A nanobody against a PilZ domain-containing protein

How does a binder hold a surface that is greasy in one place and charged right beside it? This site, on a PilZ domain-containing protein from an unclassified Candidatus Omnitrophota bacterium, mixes hydrophobic side chains with arginines. Covering the first kind rewards a close fit, while covering the second costs hydration that something must repay.

The target sequence is MGIRKSDSERRRSVRIFEELPFVIDHQGYEVQAKSVNISNNGVRCLIDRDIPLMTQLDIVFSLPVVVNFSSKEKIVKAKGVIVRKEEDAASDRFFVAIYFSDIKPKDQKVLNEFIAYRLKLN

The starting nanobody is QVQLVESGGGVVQTGDSLMLSCTVSGHIFSLDAMGWFRQTPRKQREFVAAISISSGKTIYGNSVKGRFTVSRDNAKNMVYLRMNSLKPEDTAVYFCAVGSIEALFYAADDDDLYWGQGTQVTVSS

Predicted starting complex, target first:
């Protein structure tokens, strides 16, 4: 079969590699996190807690956006699902990929605009 | 060679229940979860439900949460979708898929998933 995998790349959201602080709430515990990378539909980060795959989390970002030549923080809330987990043996932490499973349209628009703006600066 | 075969589709009335089955055969590597998707004409495939093969944890799409239940029988390599309180908007071709958890959520049409042929569910008013 001569099918190439380049078509699947058209369907994936573009990721920016930026450390963004955010908060994960899991069963009443708040975990402070920093992104390794983020896209329109997910975030990857290191966490110091072993949370099982397919666990649903509450996530809050404070995104620095530029409005009228000044930086303002906008809050984006999402529910996320842990879809990938790799132990980082060197630091006793876990690399996790979190998919945004539920995000309100207003918050999705803020995230999309943030990602698009940061891509232009690269 | 991996093969997925869905069964249990058909024509039912609003308010009815229906159970879909998916049988998985063949040699599968990197298999973490099984999922159900559905598609109507002119729309992209919609995530319906997923279940982890190892843990049994489940996730549901918002439009079906509370009405549909995904379950598995690992000994038989089967996954099920019980659909209760069916509505006309549930009318679709339902697809079974298997692969990594990441692939199920990020790319419904991803080459990293194994897909079944689909089974038609039609809900009359």
């Amino acid at each position: 079969m001569g099918i190439r995998k380049s078509d699947s790349e058209r369907r994936r959201s573009v990721r920016i590699f930026e450390e963004l602080p955010f908060v994960i709430d899991h069963q009443g515990y708040e975990v402070q996190a920093k992104s390794v990378n983020i896209s329109n539909n997910g975030v990857r980060c290191l966490i110091d807690r072993d949370i099982p795959l397919m666990t649903q989390l509450d996530i809050v970002f404070s995104l620095p956006v530029v409005v009228n030549f000044s930086s303002k923080e906008k809050i984006v809330k999402a529910k996320g699902v842990i879809v990938r987990k790799e132990e980082d043996a060197a630091s006793d932490r876990f690399f996790v990929a979190i998919y945004f499973s539920d995000i309100k349209p207003k918050d999705q628009k803020v995230l999309n605009e943030f990602i698009a703006y940061r891509l232009k600066l690269n | 060679q991996v093969q997925l075969v869905e069964s249990g589709g058909g024509v039912v009335q609003t308010g009815d229940s229906l159970m879909l089955s998916c049988t998985v055969s063949g040699h599968i590597f990197s298999l973490d979860a099984m999922g159900w998707f559905r598609q109507t004409p002119r729309k992209q495939r919609e995530f319906v439900a997923a279940i982890s093969i190892s843990s049994g944890k489940t996730i549901y799409g918002n439009s079906v949460k509370g009405r549909f239940t995904v379950s598995r029988d690992n000994a038989k390599n089967m996954v099920y979708l019980r659909m209760n309180s069916l509505k006309p908007e549930d009318t679709a071709v339902y697809f079974c898929a298997v692969g990594s958890i990441e692939a199920l959520f990020y790319a419904a049409d991803d080459d990293d998933l194994y897909w079944g042929q689909g089974t038609q569910v039609t809900v009359s008013s």

Residues are numbered sequentially along each chain, not by an antibody scheme. Every structure and every change in binding here comes from calculation rather than experiment.

At the start, the binder's CDR2 lays Lys57 and Ile59 against the target's Met54. From CDR3, Ile101, Glu102, Phe105 and Tyr106 gather around the target's Val83, and Asp112 pairs with the target's Arg12. Each mutant is made from the best design so far and compared with it.

We begin with S52D+E102D+F105Y, which is predicted to bind far more weakly. In the parent, the binder's Ser52 grazes the target's Met54, Glu102 forms a salt bridge with the target's Arg84, and Phe105 rests on the target's Val81, Val83 and Tyr99. The mutant has no reliable pose. A new charge, a shorter acid and an added hydroxyl could each be costly, and we cannot separate them here.

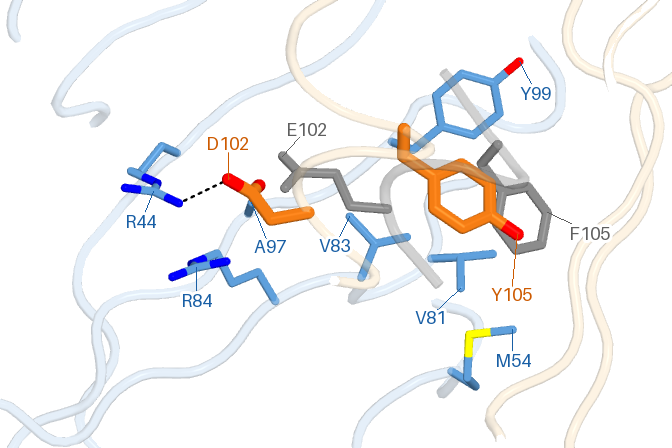
E102D and F105Y are shown near the target's Val81, Val83, Arg84 and Tyr99, with old side chains in gray, new ones in orange and target residues in blue. These views use one predicted model apiece and draw its polar contacts as dashes; a bond that most other predictions lack is treated as absent in the text.

K57P leaves predicted binding about the same. Lysine at this CDR2 position lies against the target's Pro52 and Met54, whereas proline touches only Met54, and the pose shifts. The positive charge therefore seems dispensable, at least when the binder can resettle. We keep the lysine.

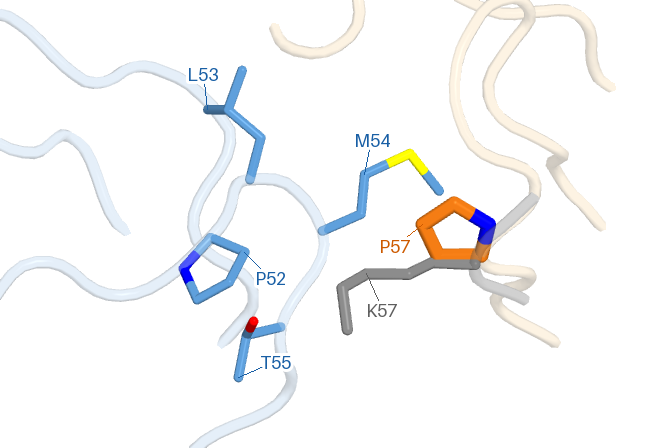
K57P is shown beside the target's Pro52 and Met54.

E102L is expected to hurt. The binder's glutamate packs against the target's Val83 and Arg84, makes a backbone hydrogen bond with the former and pairs its charge with the latter. Leucine could offer packing but no charge, and the mutant cannot be placed with confidence. The lost salt bridge is a likely cause.

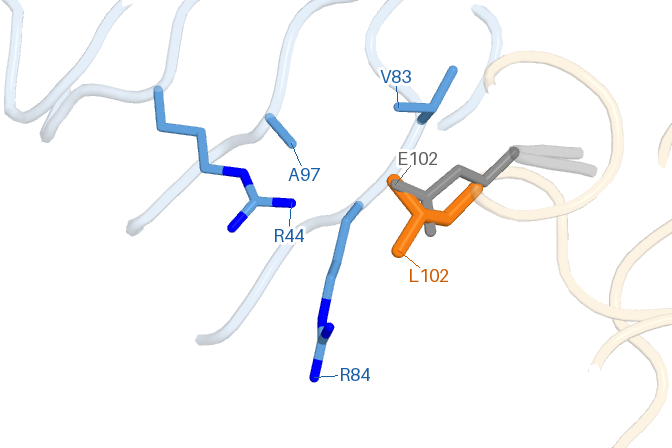
E102L is shown with the target's Arg44, Val83 and Arg84.

The calculation strongly disfavors I59W. The binder's Ile59 sits on the target's Met54 and Val81, and with tryptophan no dependable pose emerges. Both side chains are hydrophobic, so the trouble is probably the bulk of the indole.

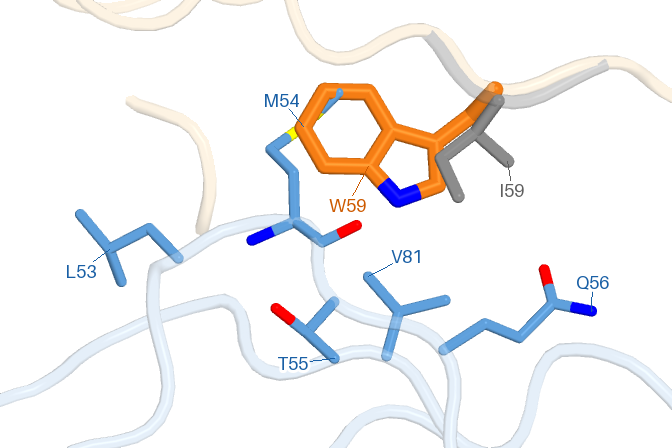
I59W, laid onto the earlier design's pose, is shown near the target's Met54, Gln56 and Val81.

K57F+I101D+D110W is far inferior by the score. Besides replacing the lysine, it puts a carboxylate where the binder's Ile101 meets the target's Leu53, Met54 and Val83, and a large ring where Asp110 only brushes the target's Arg11. The pose becomes uncertain. Burying an acid among hydrophobic groups is usually expensive, but any of these swaps could contribute.

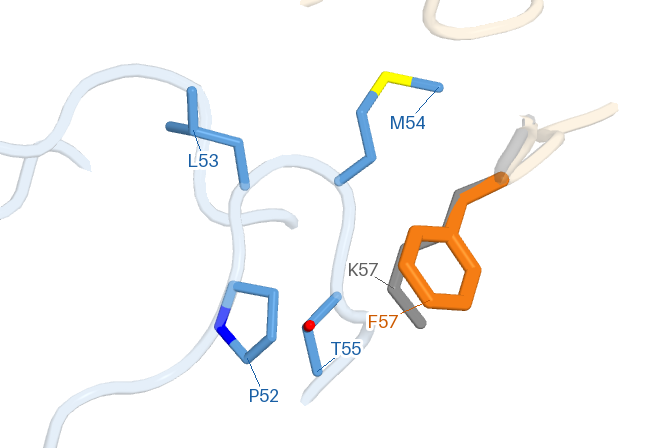
K57F, laid onto the earlier design's pose, is shown by the target's Pro52, Leu53 and Met54.

I101Y is predicted to weaken binding greatly. Isoleucine nestles against the target's Leu53, Met54 and Val83, while the tyrosine mutant finds no convincing pose. A long, flat ring with a polar tip presumably fits poorly where a compact, branched side chain sits.

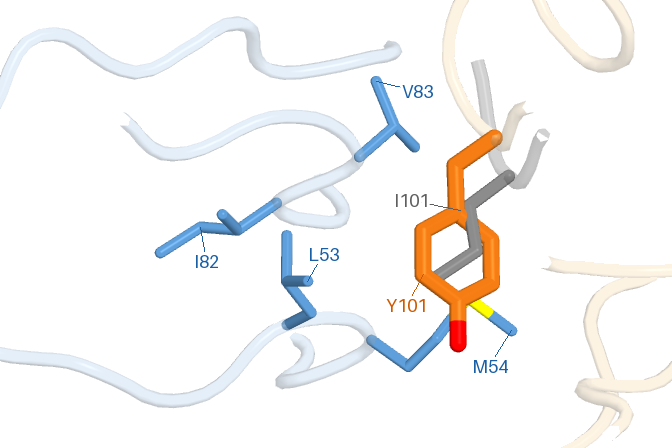
I101Y is shown among the target's Leu53, Met54 and Val83.

K57F on its own is also expected to hurt badly, so this swap is enough to spoil a design without its earlier companions. The lysine's contacts with the target's Pro52 and Met54 give way to an unresolved pose. Since proline is tolerated, lost charge is an unlikely explanation, and the broad, rigid ring is the better suspect.

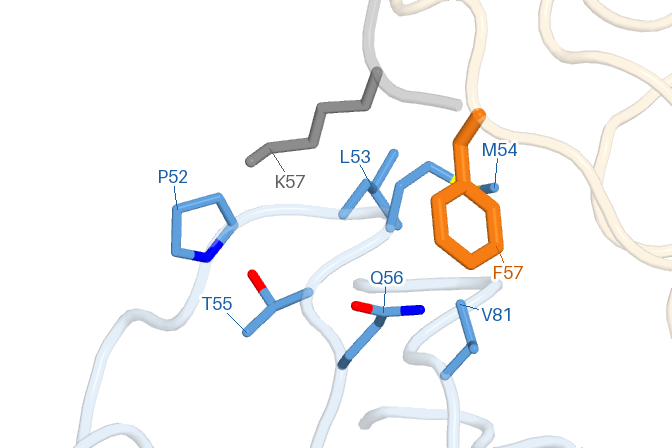
K57F is shown near the target's Pro52, Met54 and Gln56.

With F105L, the nanobody is predicted to bind more weakly. The phenyl ring spans the target's Val81, Val83 and Tyr99, and the leucine version has no trustworthy placement. Leucine keeps the hydrophobic character, which suggests that the ring's area or flatness matters too.

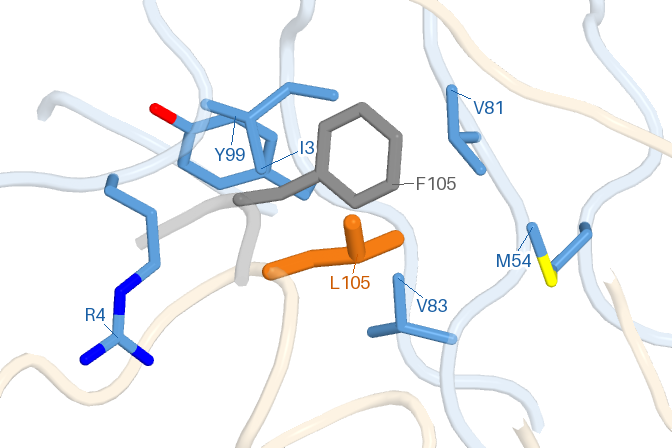
F105L is shown with the target's Met54, Val81, Val83 and Tyr99.

S52T+I59L+D112N is disfavored by the calculation. Each swap looks mild, but together they enlarge the serine near the target's Met54, move a branch in the side chain covering Met54 and Val81, and remove the charge paired with the target's Arg12. No clear pose results, and the blame cannot be assigned.

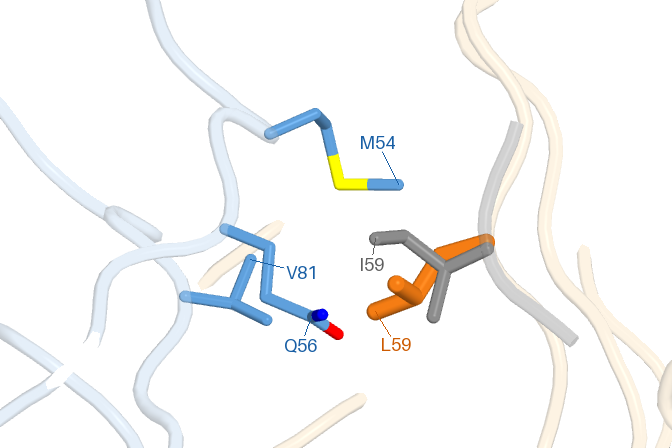
I59L is shown against the target's Met54, Gln56 and Val81.

F105E is inferior by the score, and by a wide margin. An acid replaces the ring lying on the target's Val81, Val83 and Tyr99, and the binder's position becomes uncertain. The target has arginines to offer, but this spot would probably strip water from a carboxylate without supplying a partner.

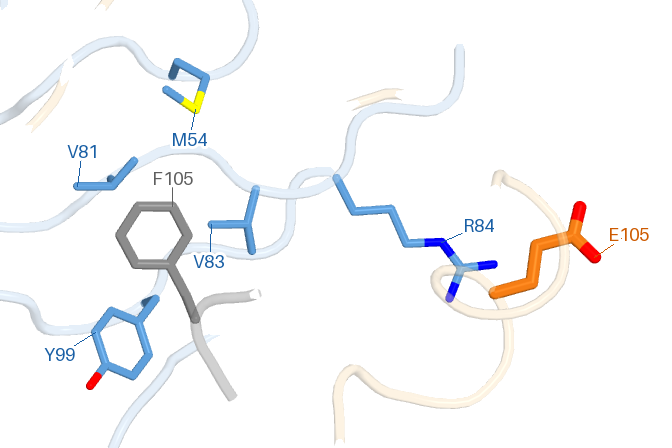
F105E, laid onto the earlier design's pose, is shown near the target's Val81, Val83 and Tyr99.

E102D, now alone, is predicted to weaken binding. Aspartate retains the charge that pairs with the target's Arg84 but is one methylene shorter, and the model cannot settle on a pose. Taken with the leucine result, this suggests that the position needs both charge and reach.

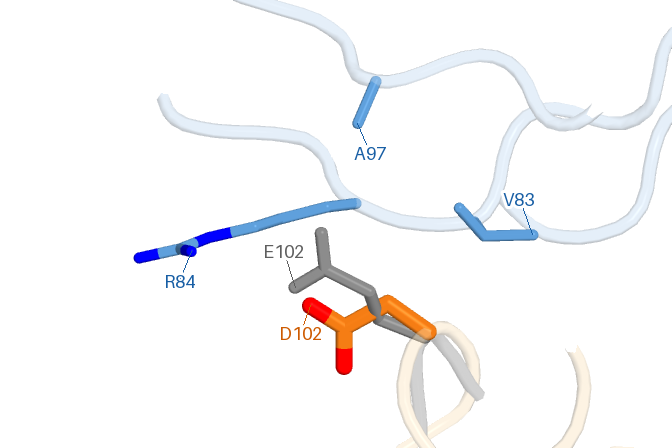
E102D is shown beside the target's Val83 and Arg84.

S52K is heavily disfavored by the calculation. The binder's serine makes only glancing contact with the target's Met54, yet lysine leaves no credible pose. A residue that contributes little may still have little room around it, especially for a long, charged replacement.

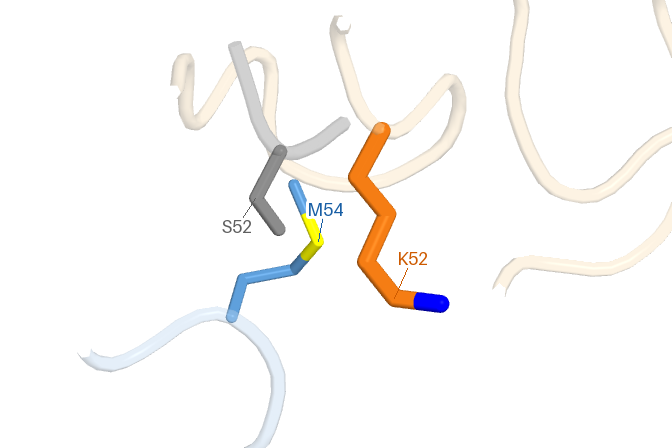
S52K is shown next to the target's Met54.

K57R is predicted to bind more tightly, and it becomes the best design so far. Arginine lies on the target's Pro52 and Met54 just as lysine does, while the backbone hydrogen bond between the binder's Glu102 and the target's Val83 drops out. These contacts do not explain the gain. Perhaps a guanidinium on a flexible stem adds packing surface while adjusting in ways that phenylalanine cannot.

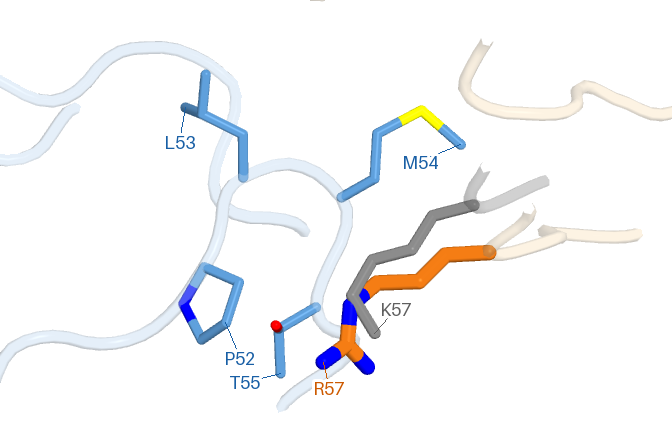
K57R is shown against the target's Pro52 and Met54.

On that background, S55N+S100T+Y106E is expected to help, and all three swaps are carried forward. In CDR2, Ser55 has no lasting contact, whereas Asn55 hydrogen-bonds to the backbone of the target's Leu53. In CDR3, Tyr106 packs against the target's Asn41 and Tyr99, whereas Glu106 keeps the Tyr99 contact and forms a salt bridge with the target's Arg15. The binder's position 100 has no steady contact either way. The new polar pairings are plausible sources of the gain, but the pose also shifts and no swap is tested alone.

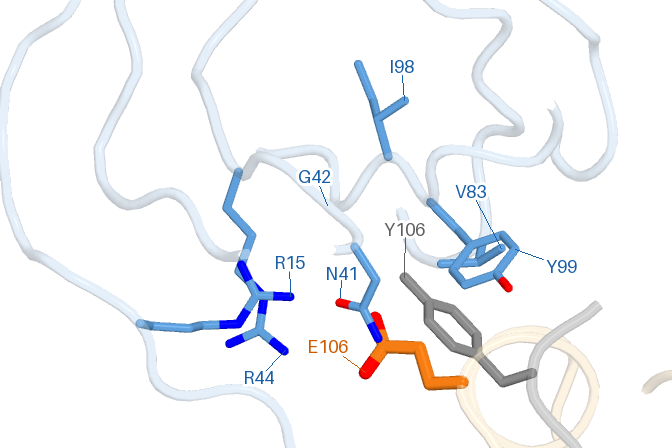
Y106E is shown with the target's Arg15, Asn41 and Tyr99.

F105R is predicted to bind much more weakly. In the current pose, the binder's Phe105 touches the target's Met54, Val81, Val83 and Tyr99, and its backbone hydrogen-bonds to Tyr99. The arginine mutant cannot be docked with confidence. Both charges fare badly here and leucine also falls short, which points to a need for a nonpolar ring.

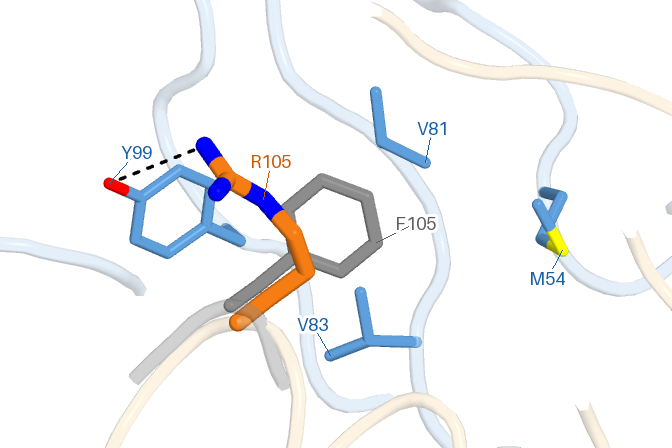
F105R is shown among the target's Met54, Val81, Val83 and Tyr99.

I101L is expected to hurt severely. Leucine touches the same target residues as isoleucine, namely Leu53, Met54 and Val83, so the contacts alone do not account for the loss. Isoleucine's branch next to the backbone may give a closer fit or hold CDR3 in shape, something tyrosine and aspartate would also fail to reproduce.

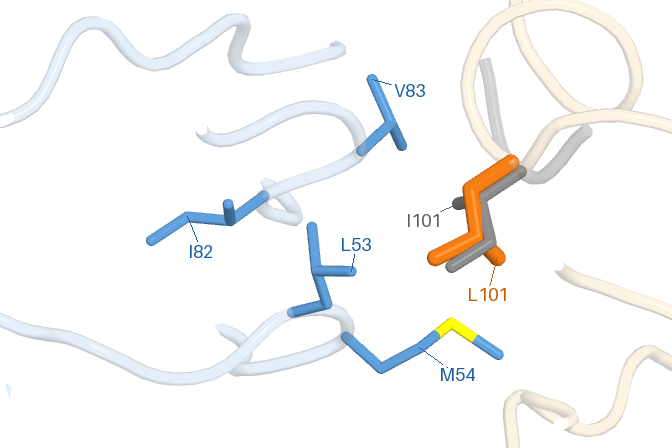
I101L is shown against the target's Leu53, Met54 and Val83.

D32E is superior by the score and is kept. Neither acid at this CDR1 position makes steady contact with the target, and elsewhere the binder's Asn62 loses a hydrogen bond to the target's Asp102. Any benefit is presumably indirect, since the contacts offer no explanation.

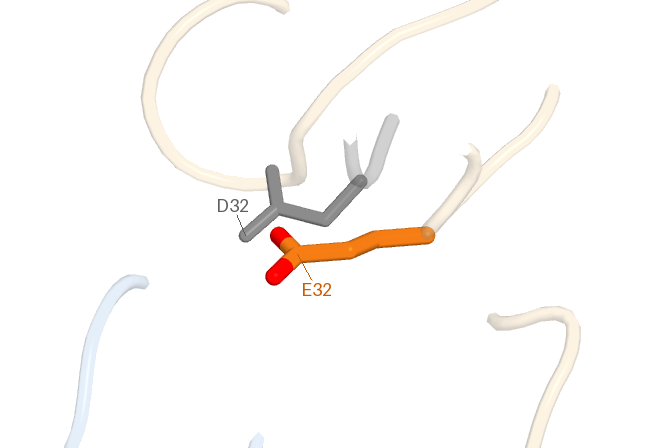
D32E is shown with no target residue close enough to be drawn.

The best design overall carries D32E+S55N+K57R+S100T+Y106E. It is predicted to bind far more tightly than the start, although its modelled interface is only moderately confident.

Its sequence is QVQLVESGGGVVQTGDSLMLSCTVSGHIFSLEAMGWFRQTPRKQREFVAAISISNGRTIYGNSVKGRFTVSRDNAKNMVYLRMNSLKPEDTAVYFCAVGTIEALFEAADDDDLYWGQGTQVTVSS

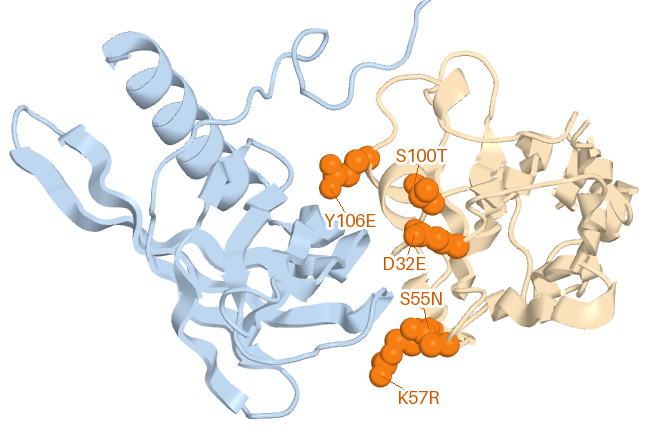
The whole final complex is shown with the target in pale blue, the binder in pale orange and the side chains that differ from the start as orange spheres.

So what does this target want? The predictions favor a closely fitted hydrophobic center, with the binder's Ile101 on the target's Leu53, Met54 and Val83, Phe105 on Met54, Val83 and Tyr99, and Ile59 on Met54, Gln56 and Val81. Beside that center, they favor acids long enough to reach the target's arginines. In the final model, the binder's Glu102 pairs with Arg44 and Arg84 and again has its backbone bond to Val83, while Glu106 pairs with Arg15. In CDR2 they favor a small residue at 52 and arginine at 57, with Asn55 reaching the target's backbone. Asn55 and Glu106 are supported only as part of a group, and the preference for Glu32 remains unexplained.

The predictions argue against bulky aromatics at binder positions 57, 59 and 101, lysine at 52, either charge at 105, and a shortened or neutralized acid at 102. They also warn against treating hydrophobic residues as interchangeable, since even leucine is disfavored at both 101 and 105.